# Design review of a minibinder against Spt5

A phenylalanine sits in the middle of this site on transcription elongation factor Spt5, on a strand whose backbone is open to pairing. Binding outcomes and structures here all come from computation, and none is measured.

Target sequence: MIYILRTTVGRENAVMTTLTSRVRADMGIKSVFHPQELKGYIFIEAVDLDVLDDILKNLPHIRGLIRKDVPIAEIQRFLEEKKVNIKVEKGDIVEVIGGPFKNEKGKVTRVDESKEEITIELLEAAISIPITVDIKSVKVMAEKKVE

Starting minibinder, 66 residues: QRFFESLSELLRAILRPEDSDFVPITIQVIREDGRRYYNVYAMKGDELYFLQFDANGRLVRRRRVR

A model of the two together, with the target as the first chain:
């Protein structure tokens, strides 16, 4: 299960350093994750809450523990480029920034929000080839041109 | 679920195949000058290492901590 530690804002690195020094392979703490964008919070994966209470004992800068399990999908977005402020719509011109089509530009023909995928048609290909890529593997270019 | 079922699996995917001997313990994602880095503390046997990866998955720093 994955939990959230609340920390003093600006002390996240100090907490991570202390946790790194305390965690051992056989303690039931599976992983600790902190994205820099998330101020005052750290994700920690553990077998149960008792293990967490033990490792957090006398740890400075802790403000609390959110005891609700966090879905992995909520955490996964912090490991990729931030896309929460970027909206991709059908008709947008995008550039692929990862994978085998890196640096290619295409026009979005379909958006699948549930799978976080988009289908694009490459602008400069000799043939019209639709490719499907992760929405996080593109960046939106300037507004589409009407020609 | 598109990628991973646990945080541990997700964090292991940051490591390269040749880094399979490392067991990640803690990971921070940081940005420096607009560039994304992954700061990883991982065990190899009884030894603790610091590994830094860039956004392309390249190892840019490796240091034994203890």
């Amino acid at each position: 299960m994955i939990y959230i530690l609340r920390t003093t804002v600006g002390r996240e690195n100090a907490v991570m350093t202390t946790l790194t020094s305390r965690v051992r392979a056989d303690m039931g703490i599976k992983s600790v994750f902190h994205p820099q964008e998330l101020k005052g919070y750290i994700f920690i994966e553990a077998v149960d809450l008792d293990v967490l209470d033990d490792i957090l004992k006398n740890l400075p800068h802790i403000r609390g523990l959110i005891r609700k399990d966090v879905p992995i999908a909520e955490i996964q977005r912090f490991l990729e480029e931030k896309k929460v402020n970027i909206k991709v719509e059908k008709g947008d011109i995008v550039e692929v920034i990862g994978g085998p089509f890196k640096n290619e530009k295409g026009k979005v023909t379909r958006v699948d929000e549930s799978k976080e995928e988009i289908t694009i048609e490459l602008l400069e290909a000799a043939i019209s080839i639709p490719i499907t890529v992760d929405i996080k593997s593109v960046k939106v270019m300037a507004e589409k041109k009407v020609e | 679920q598109r990628f991973f079922e646990s945080l541990s699996e997700l964090l292991r995917a940051i490591l390269r195949p040749e880094d399979s001997d490392f067991v990640p313990i803690t990971i921070q994602v940081i940005r420096e000058d607009g560039r994304r880095y992954y700061n990883v503390y991982a065990m190899k046997g009884d030894e603790l290492y610091f590994l830094q990866f860039d956004a392309n998955g390249r190892l840019v720093r490796r240091r034994r901590v203890r």

The binder's first strand runs alongside target Phe33, with Ile25, Ile27 and Val29 making backbone hydrogen bonds to target Val32, His34 and Gln36. Its helix lays Leu7, Leu10 and Leu11 over a surface that includes target Phe33, Ile72 and Leu79. Its second strand reaches target Leu79 through Arg36 and Tyr38, and target Thr20 through Tyr41. All mutations are in the binder, and each variant is compared with the parent sequence, the best design up to that point.

Variant 1. With Phe4Val and Leu11Phe introduced, predicted affinity holds steady. The ring at helix position 11 keeps target Phe33 and also reaches Leu79, while loop position 4 only grazes the target before and after. The added contact brings no net benefit, and the parent sequence stands.

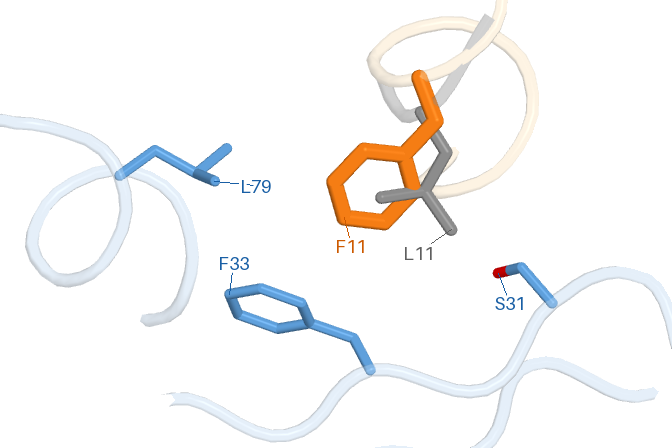
Leu11Phe beside target Ser31, Phe33 and Leu79, with the old side chain gray, the new one orange and target residues blue. Here and below, any dashes link polar atoms that lie close in one sampled model; the discussion ignores those that don't recur across predictions.

Variant 2. Modeling suggests that, with Leu7Arg and Ile25Ser, the binder loses affinity. In the parent, Leu7 nestles among target Ile2, Phe33, Glu45 and Ile72, and Ile25 rests against target Val23. The variant cannot be placed reliably, so it is only an inference that polar side chains spoil this largely hydrophobic packing. Both mutations are dropped.

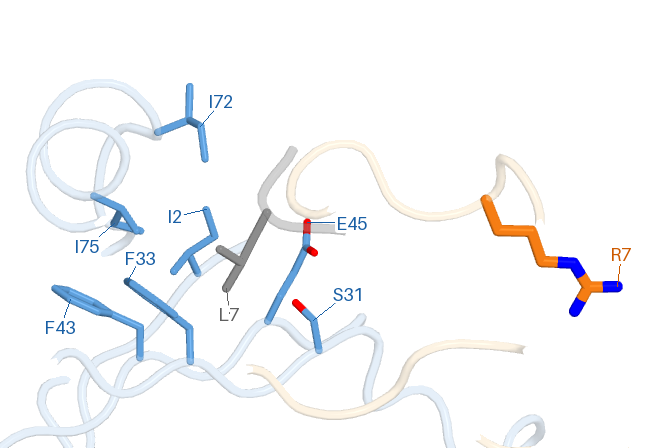
Leu7Arg laid onto the earlier pose, among target residues including Ile2, Phe33, Glu45 and Ile72.

Variant 3. With Arg2Lys and Tyr41Leu, the binder is predicted to grip about as well as before. Loop position 2 has no stable partner either way, and Leu41 gives up the tyrosine's contact with target Thr20. The binder shifts, drawing Leu7 and Leu11 off target Phe33 while adding contacts with target Val23, Ala25 and Leu79. These changes may cancel, and neither mutation is kept.

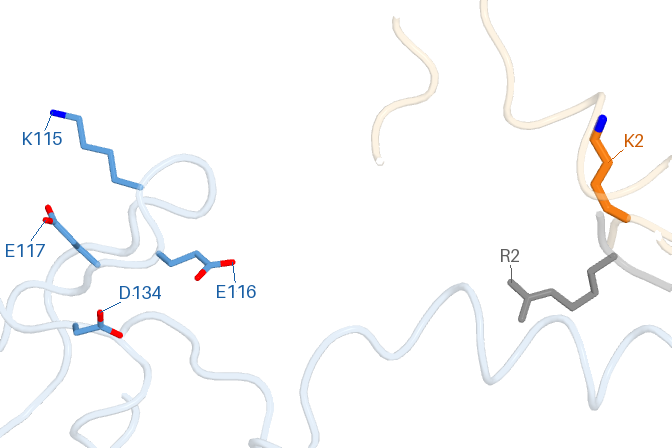
Arg2Lys with target Lys115, Glu116, Glu117 and Asp134.

Variant 4. With Arg2Glu and Arg36Lys in place, computed affinity stays level. Binder Arg36 hydrogen-bonds to the backbone of target Phe78, Leu79 and Glu80, whereas lysine forms a salt bridge with target Glu81, plausibly an even trade. Binder Glu2 merely brushes target Gln76. The parent sequence is unchanged.

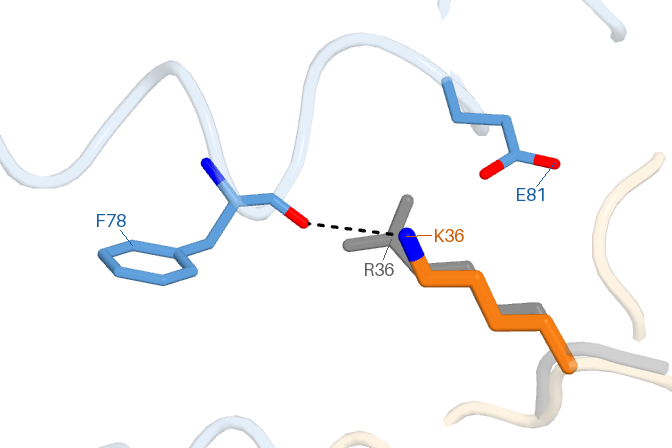
Arg36Lys with target Phe78 and Glu81.

Variant 5. Modeling suggests that, upon Phe4Leu, the binder retains its affinity. Either side chain only skims target Ile72, so the ring seems dispensable. Elsewhere, binder Leu11 and Val29 pick up target Leu79 and Pro35, respectively, and binder Leu48 leaves target Thr20. The mutation is not adopted.

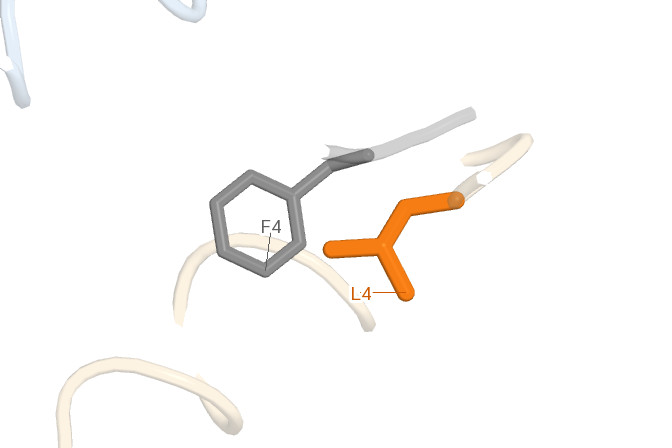
Phe4Leu, with no target residue near enough to draw.

Variant 6. With Phe4Leu and Ser8Ala, the predicted grip is about the same. Alanine at helix position 8 loses the hydroxyl's hydrogen bond to target Glu45, but keeps the backbone bond and touches target Lys30. Binder Ser6 now bonds to that glutamate, which may compensate. Position 4 remains peripheral, and neither mutation goes forward.

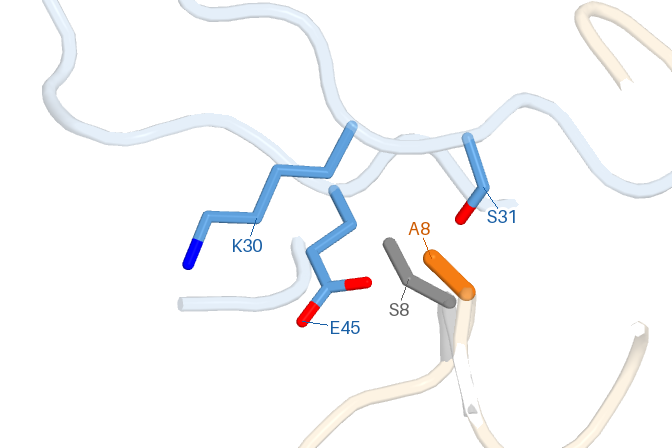
Ser8Ala with target Lys30, Ser31 and Glu45.

Variant 7. With Ile27Leu introduced, predicted affinity rises sharply. Like isoleucine, the leucine pairs with the backbone of target Val32 and His34 and lies against Phe33. The differences appear around the binder's helix: Leu7 reaches target Phe43, Ser8 bonds to target Ser31 and Phe4 settles on target Gln76, while Leu11 eases off target Phe33. Moving the side chain's branch one carbon outward may let helix and strand seat better together. This becomes the parent sequence.

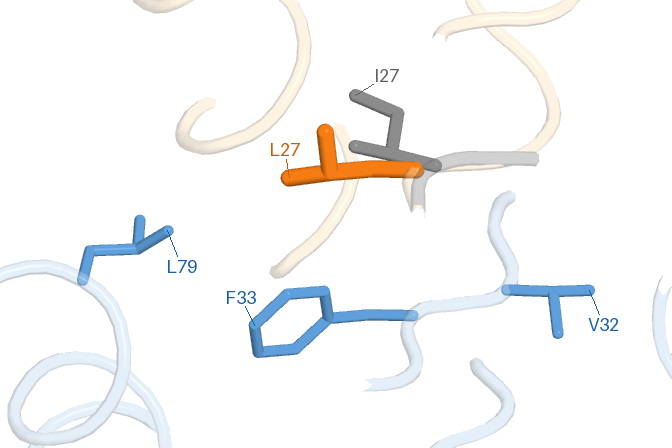
Ile27Leu with target Val32, Phe33 and Leu79.

Variant 8. Modeling suggests that Leu11Ala with Gln28Glu costs the binder affinity. On the first strand, Gln28 hydrogen-bonds to target Asn13 and His34 and leans on Met16, while glutamate keeps only His34. Alanine also shrinks the already light contact at position 11. Either mutation could be responsible, and both are discarded.

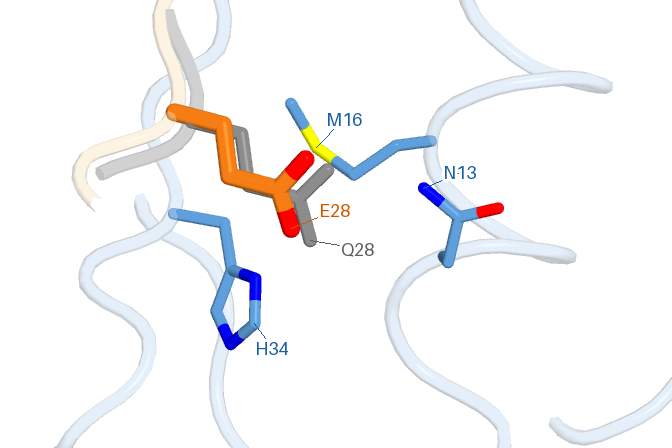
Gln28Glu with target Asn13, Met16 and His34.

Variant 9. With Leu11Gln alone, the binder is predicted to grip less well. Where leucine sits loosely, glutamine hydrogen-bonds to target Ser31 and the Val32 backbone, but binder Ser8 loses its own bond to that serine. The new bonds probably fail to repay the cost of taking an amide out of water. Leucine stays.

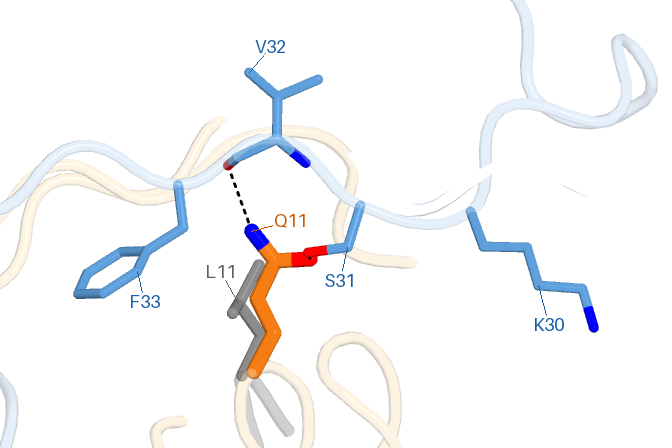
Leu11Gln with target Lys30, Ser31, Val32 and Phe33.

Variant 10. With Ile25Tyr and Gln28Phe introduced, computed affinity falls steeply. Tyrosine preserves position 25's contacts with target Val23 and Val32. Phenylalanine lies against target Asn13 and Met16 but cannot make glutamine's hydrogen bonds, and binder Val29 loses its backbone pairing with target Gln36. This points toward position 28, although the tyrosine's bulk may contribute. Neither is kept.

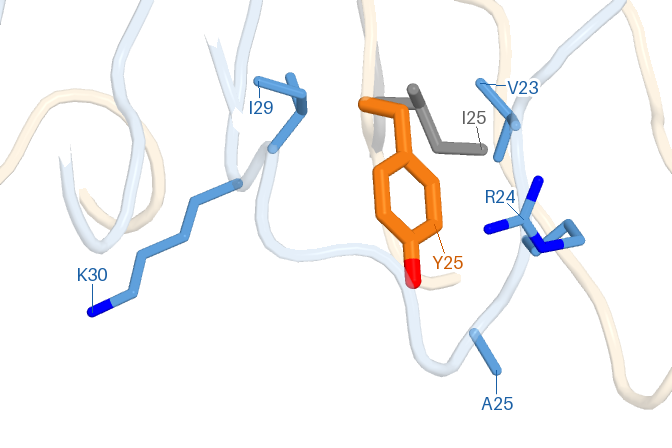
Ile25Tyr with target Val23, Arg24, Ala25, Ile29 and Lys30.

Variant 11. Modeling indicates that, with Ser6Tyr and Gln28Thr, the binder loses affinity. The loop tyrosine gains contact with target Glu45. Threonine still touches target His34, but seems too short to keep the bonds to Asn13 and His34 or to reach Met16. Binder Ser8 and Arg36 also lose hydrogen bonds, so the cause is not isolated. The parent sequence stands.

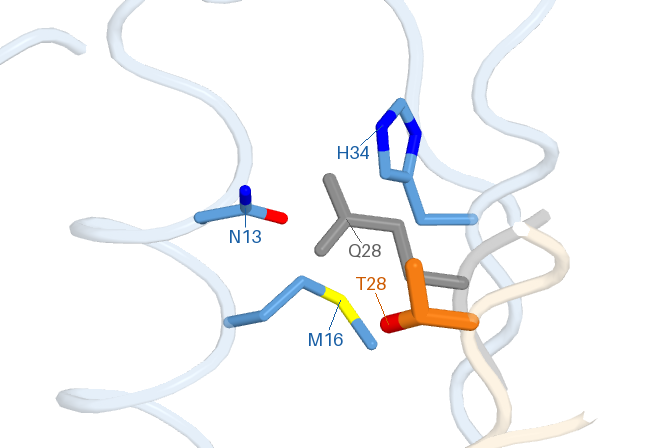
Gln28Thr with target Asn13, Met16 and His34.

Variant 12. With Arg36His, the modeled grip is much the same. Histidine stays against target Glu81 but lacks the bond to the backbone of target Phe78. Binder Arg31 takes over that bond and moves its salt bridge from target Glu81 to Glu37, which may cushion the change. Arginine is retained.

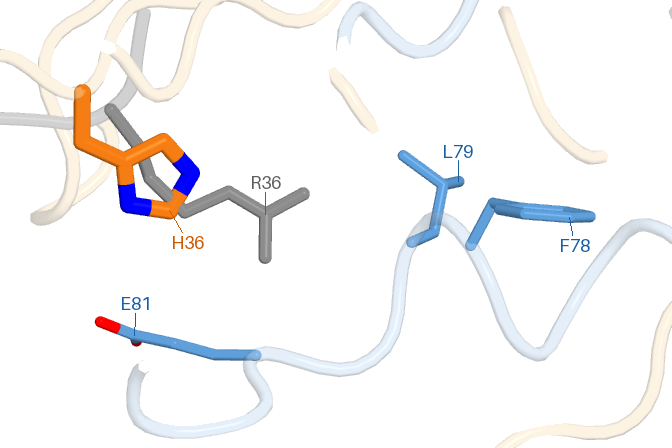
Arg36His with target Phe78, Leu79 and Glu81.

Variant 13. With Glu9Asp and Tyr41His introduced, predicted affinity rises. Helix position 9 makes no lasting contact in either form, and histidine sits on target Thr20 as tyrosine does. Binder Tyr38 regains target Leu79, while binder Gln28 lets go of target His34. The contacts do not clearly explain the gain, and the mutations enter the parent sequence together.

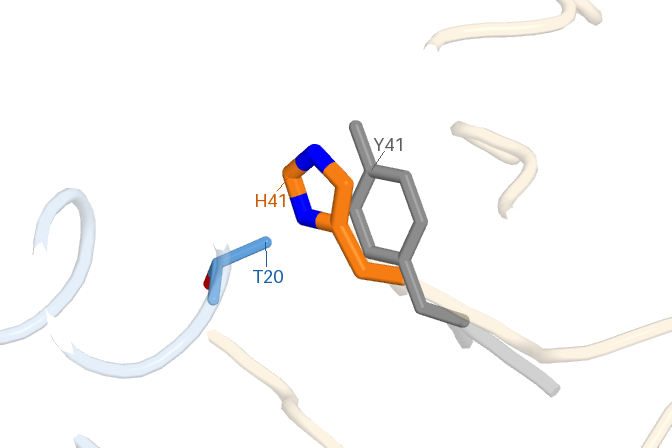
Tyr41His with target Thr20.

Variant 14. Modeling suggests that, upon Phe4Tyr, the binder keeps its affinity. Both rings rest on target Gln76, and the hydroxyl finds no target partner. Binder Leu7 loses a backbone bond to target Glu45 and binder Tyr38 slips off target Leu79, at no evident cost. The mutation is set aside.

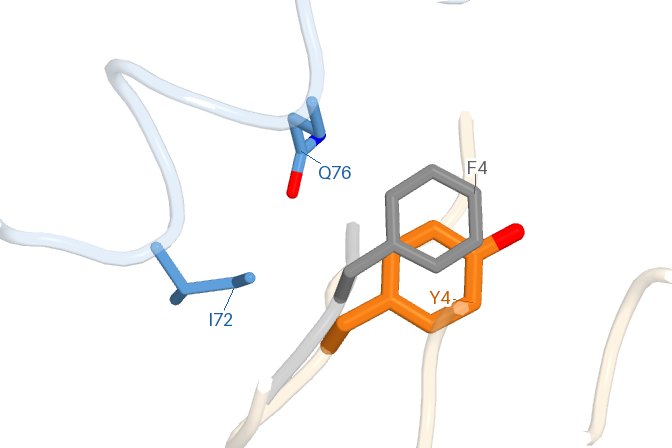
Phe4Tyr with target Ile72 and Gln76.

Variant 15. With Tyr38Phe and Met43Phe, both on the second strand, the binder is predicted to grip better. Position 38 holds target Leu79 without its hydroxyl, and the ring at binder position 43 covers target Val23, Arg24 and Ala25, where methionine meets only Val23. Binder Ile25 adds target Ile29 and Lys30, and binder Leu10 adds target Ile75, though Leu7 and Ser8 shed some contacts. Broader packing is a likely cause, but neither mutation is tested alone. Both are carried forward.

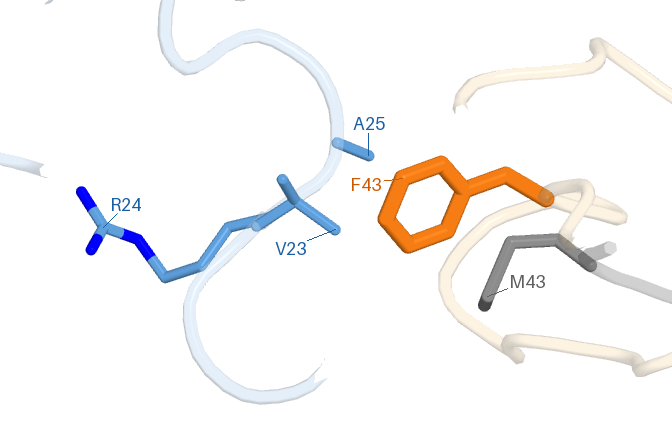
Met43Phe with target Val23, Arg24 and Ala25.

Variant 16. With Phe38Ala and Leu48Thr introduced, computed affinity falls. Alanine no longer reaches target Leu79, and threonine on the third strand loses a faint contact with target Thr20. The packing just gained by binder Leu10 and Ile25 also disappears. The missing ring is a plausible cause, though either mutation could loosen the binder's sheet. Both are dropped.

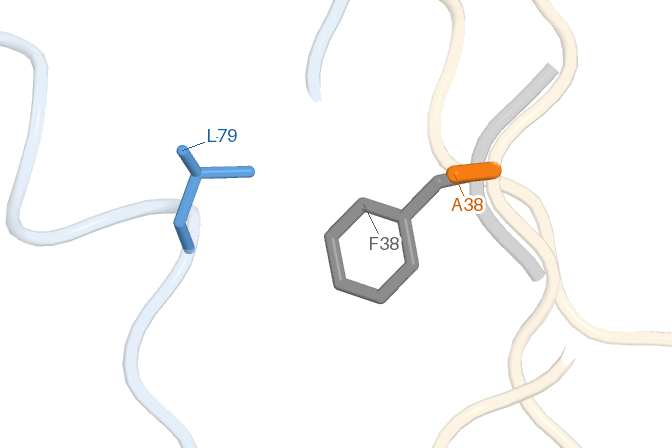
Phe38Ala with target Leu79.

Variant 17. Modeling suggests that Phe3Ile leaves affinity about where it is. Neither side chain engages the target from this loop, and the loss of binder Arg2's backbone bond to target Gln76 appears harmless. The parent sequence stays.

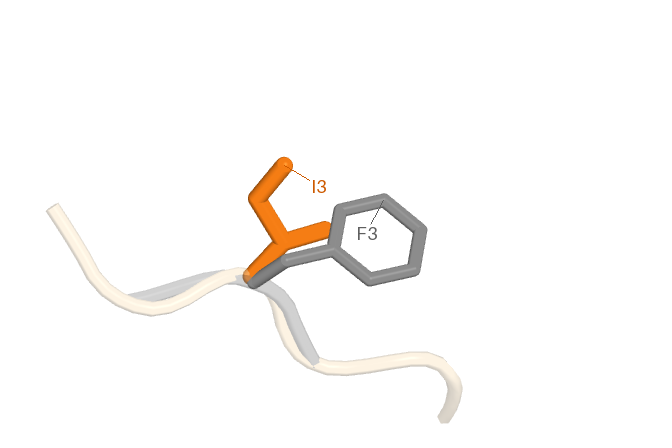
Phe3Ile, with no target residue close enough to show.

Variant 18. With Ile14Val and Phe53Tyr, the expected grip is about the same. Helix position 14 only brushes target Leu79 in both forms, and position 53 on the third strand has no steady target partner, so these conservative mutations probably have little to alter. Neither is adopted.

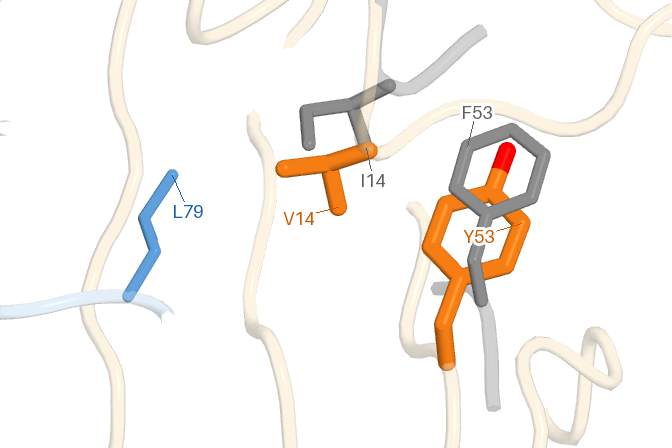
Ile14Val and Phe53Tyr with target Leu79.

Variant 19. With Phe22Tyr introduced, predicted affinity holds steady. This loop position makes no persistent contact with the target, with or without the hydroxyl, and the parent sequence is retained.

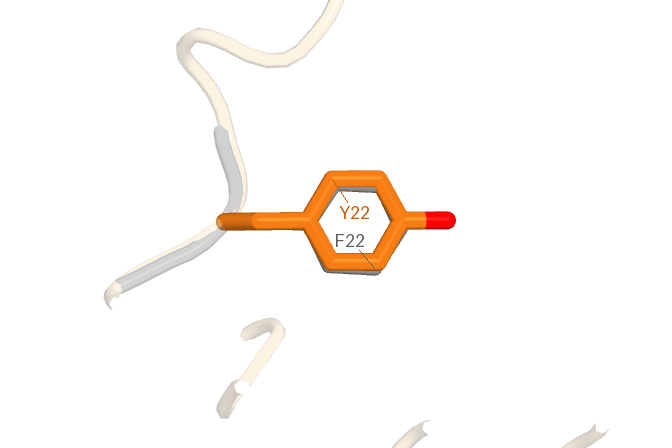
Phe22Tyr, with no target residue within drawing range.

The best design is variant 15, which carries Glu9Asp, Ile27Leu, Tyr38Phe, Tyr41His and Met43Phe. Its interface is modeled with confidence, and it is predicted to bind far better than the starting design.

Final sequence: QRFFESLSDLLRAILRPEDSDFVPITLQVIREDGRRYFNVHAFKGDELYFLQFDANGRLVRRRRVR

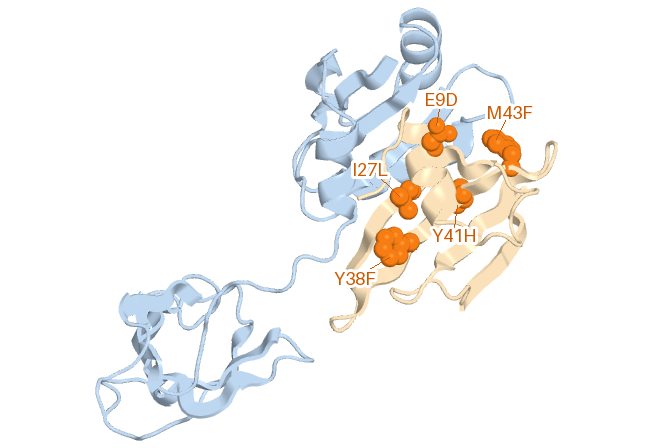
The final complex, with the target pale blue, the binder pale orange and side chains that differ from the start as orange spheres.

The predictions favor a binder that pairs a strand with target Val32 and His34 and surrounds target Phe33 with well-fitted hydrophobic side chains. Leucine over isoleucine at binder position 27 is the clearest single preference. Next to it, glutamine appears best suited to reach target Asn13 and Met16, although every replacement at position 28 comes with a second mutation. On the binder's helix, leucines 7 and 10 supply the packing, and position 11 does better as leucine than as glutamine despite the amide's hydrogen bonds.

On the binder's second strand, the favored combination is phenylalanine at 38 against target Leu79, histidine at 41 against target Thr20 and phenylalanine at 43 over target Val23 to Ala25, all on evidence from paired mutations. Binder position 36 accepts arginine, lysine or histidine near target Glu81, and loop positions 2, 3, 4 and 22 show little preference among the residues tried. The predictions argue against making binder positions 7 and 25 polar together, placing an amide at 11, replacing the glutamine at 28, or trimming the hydrophobic side chains at 38 and 48 together.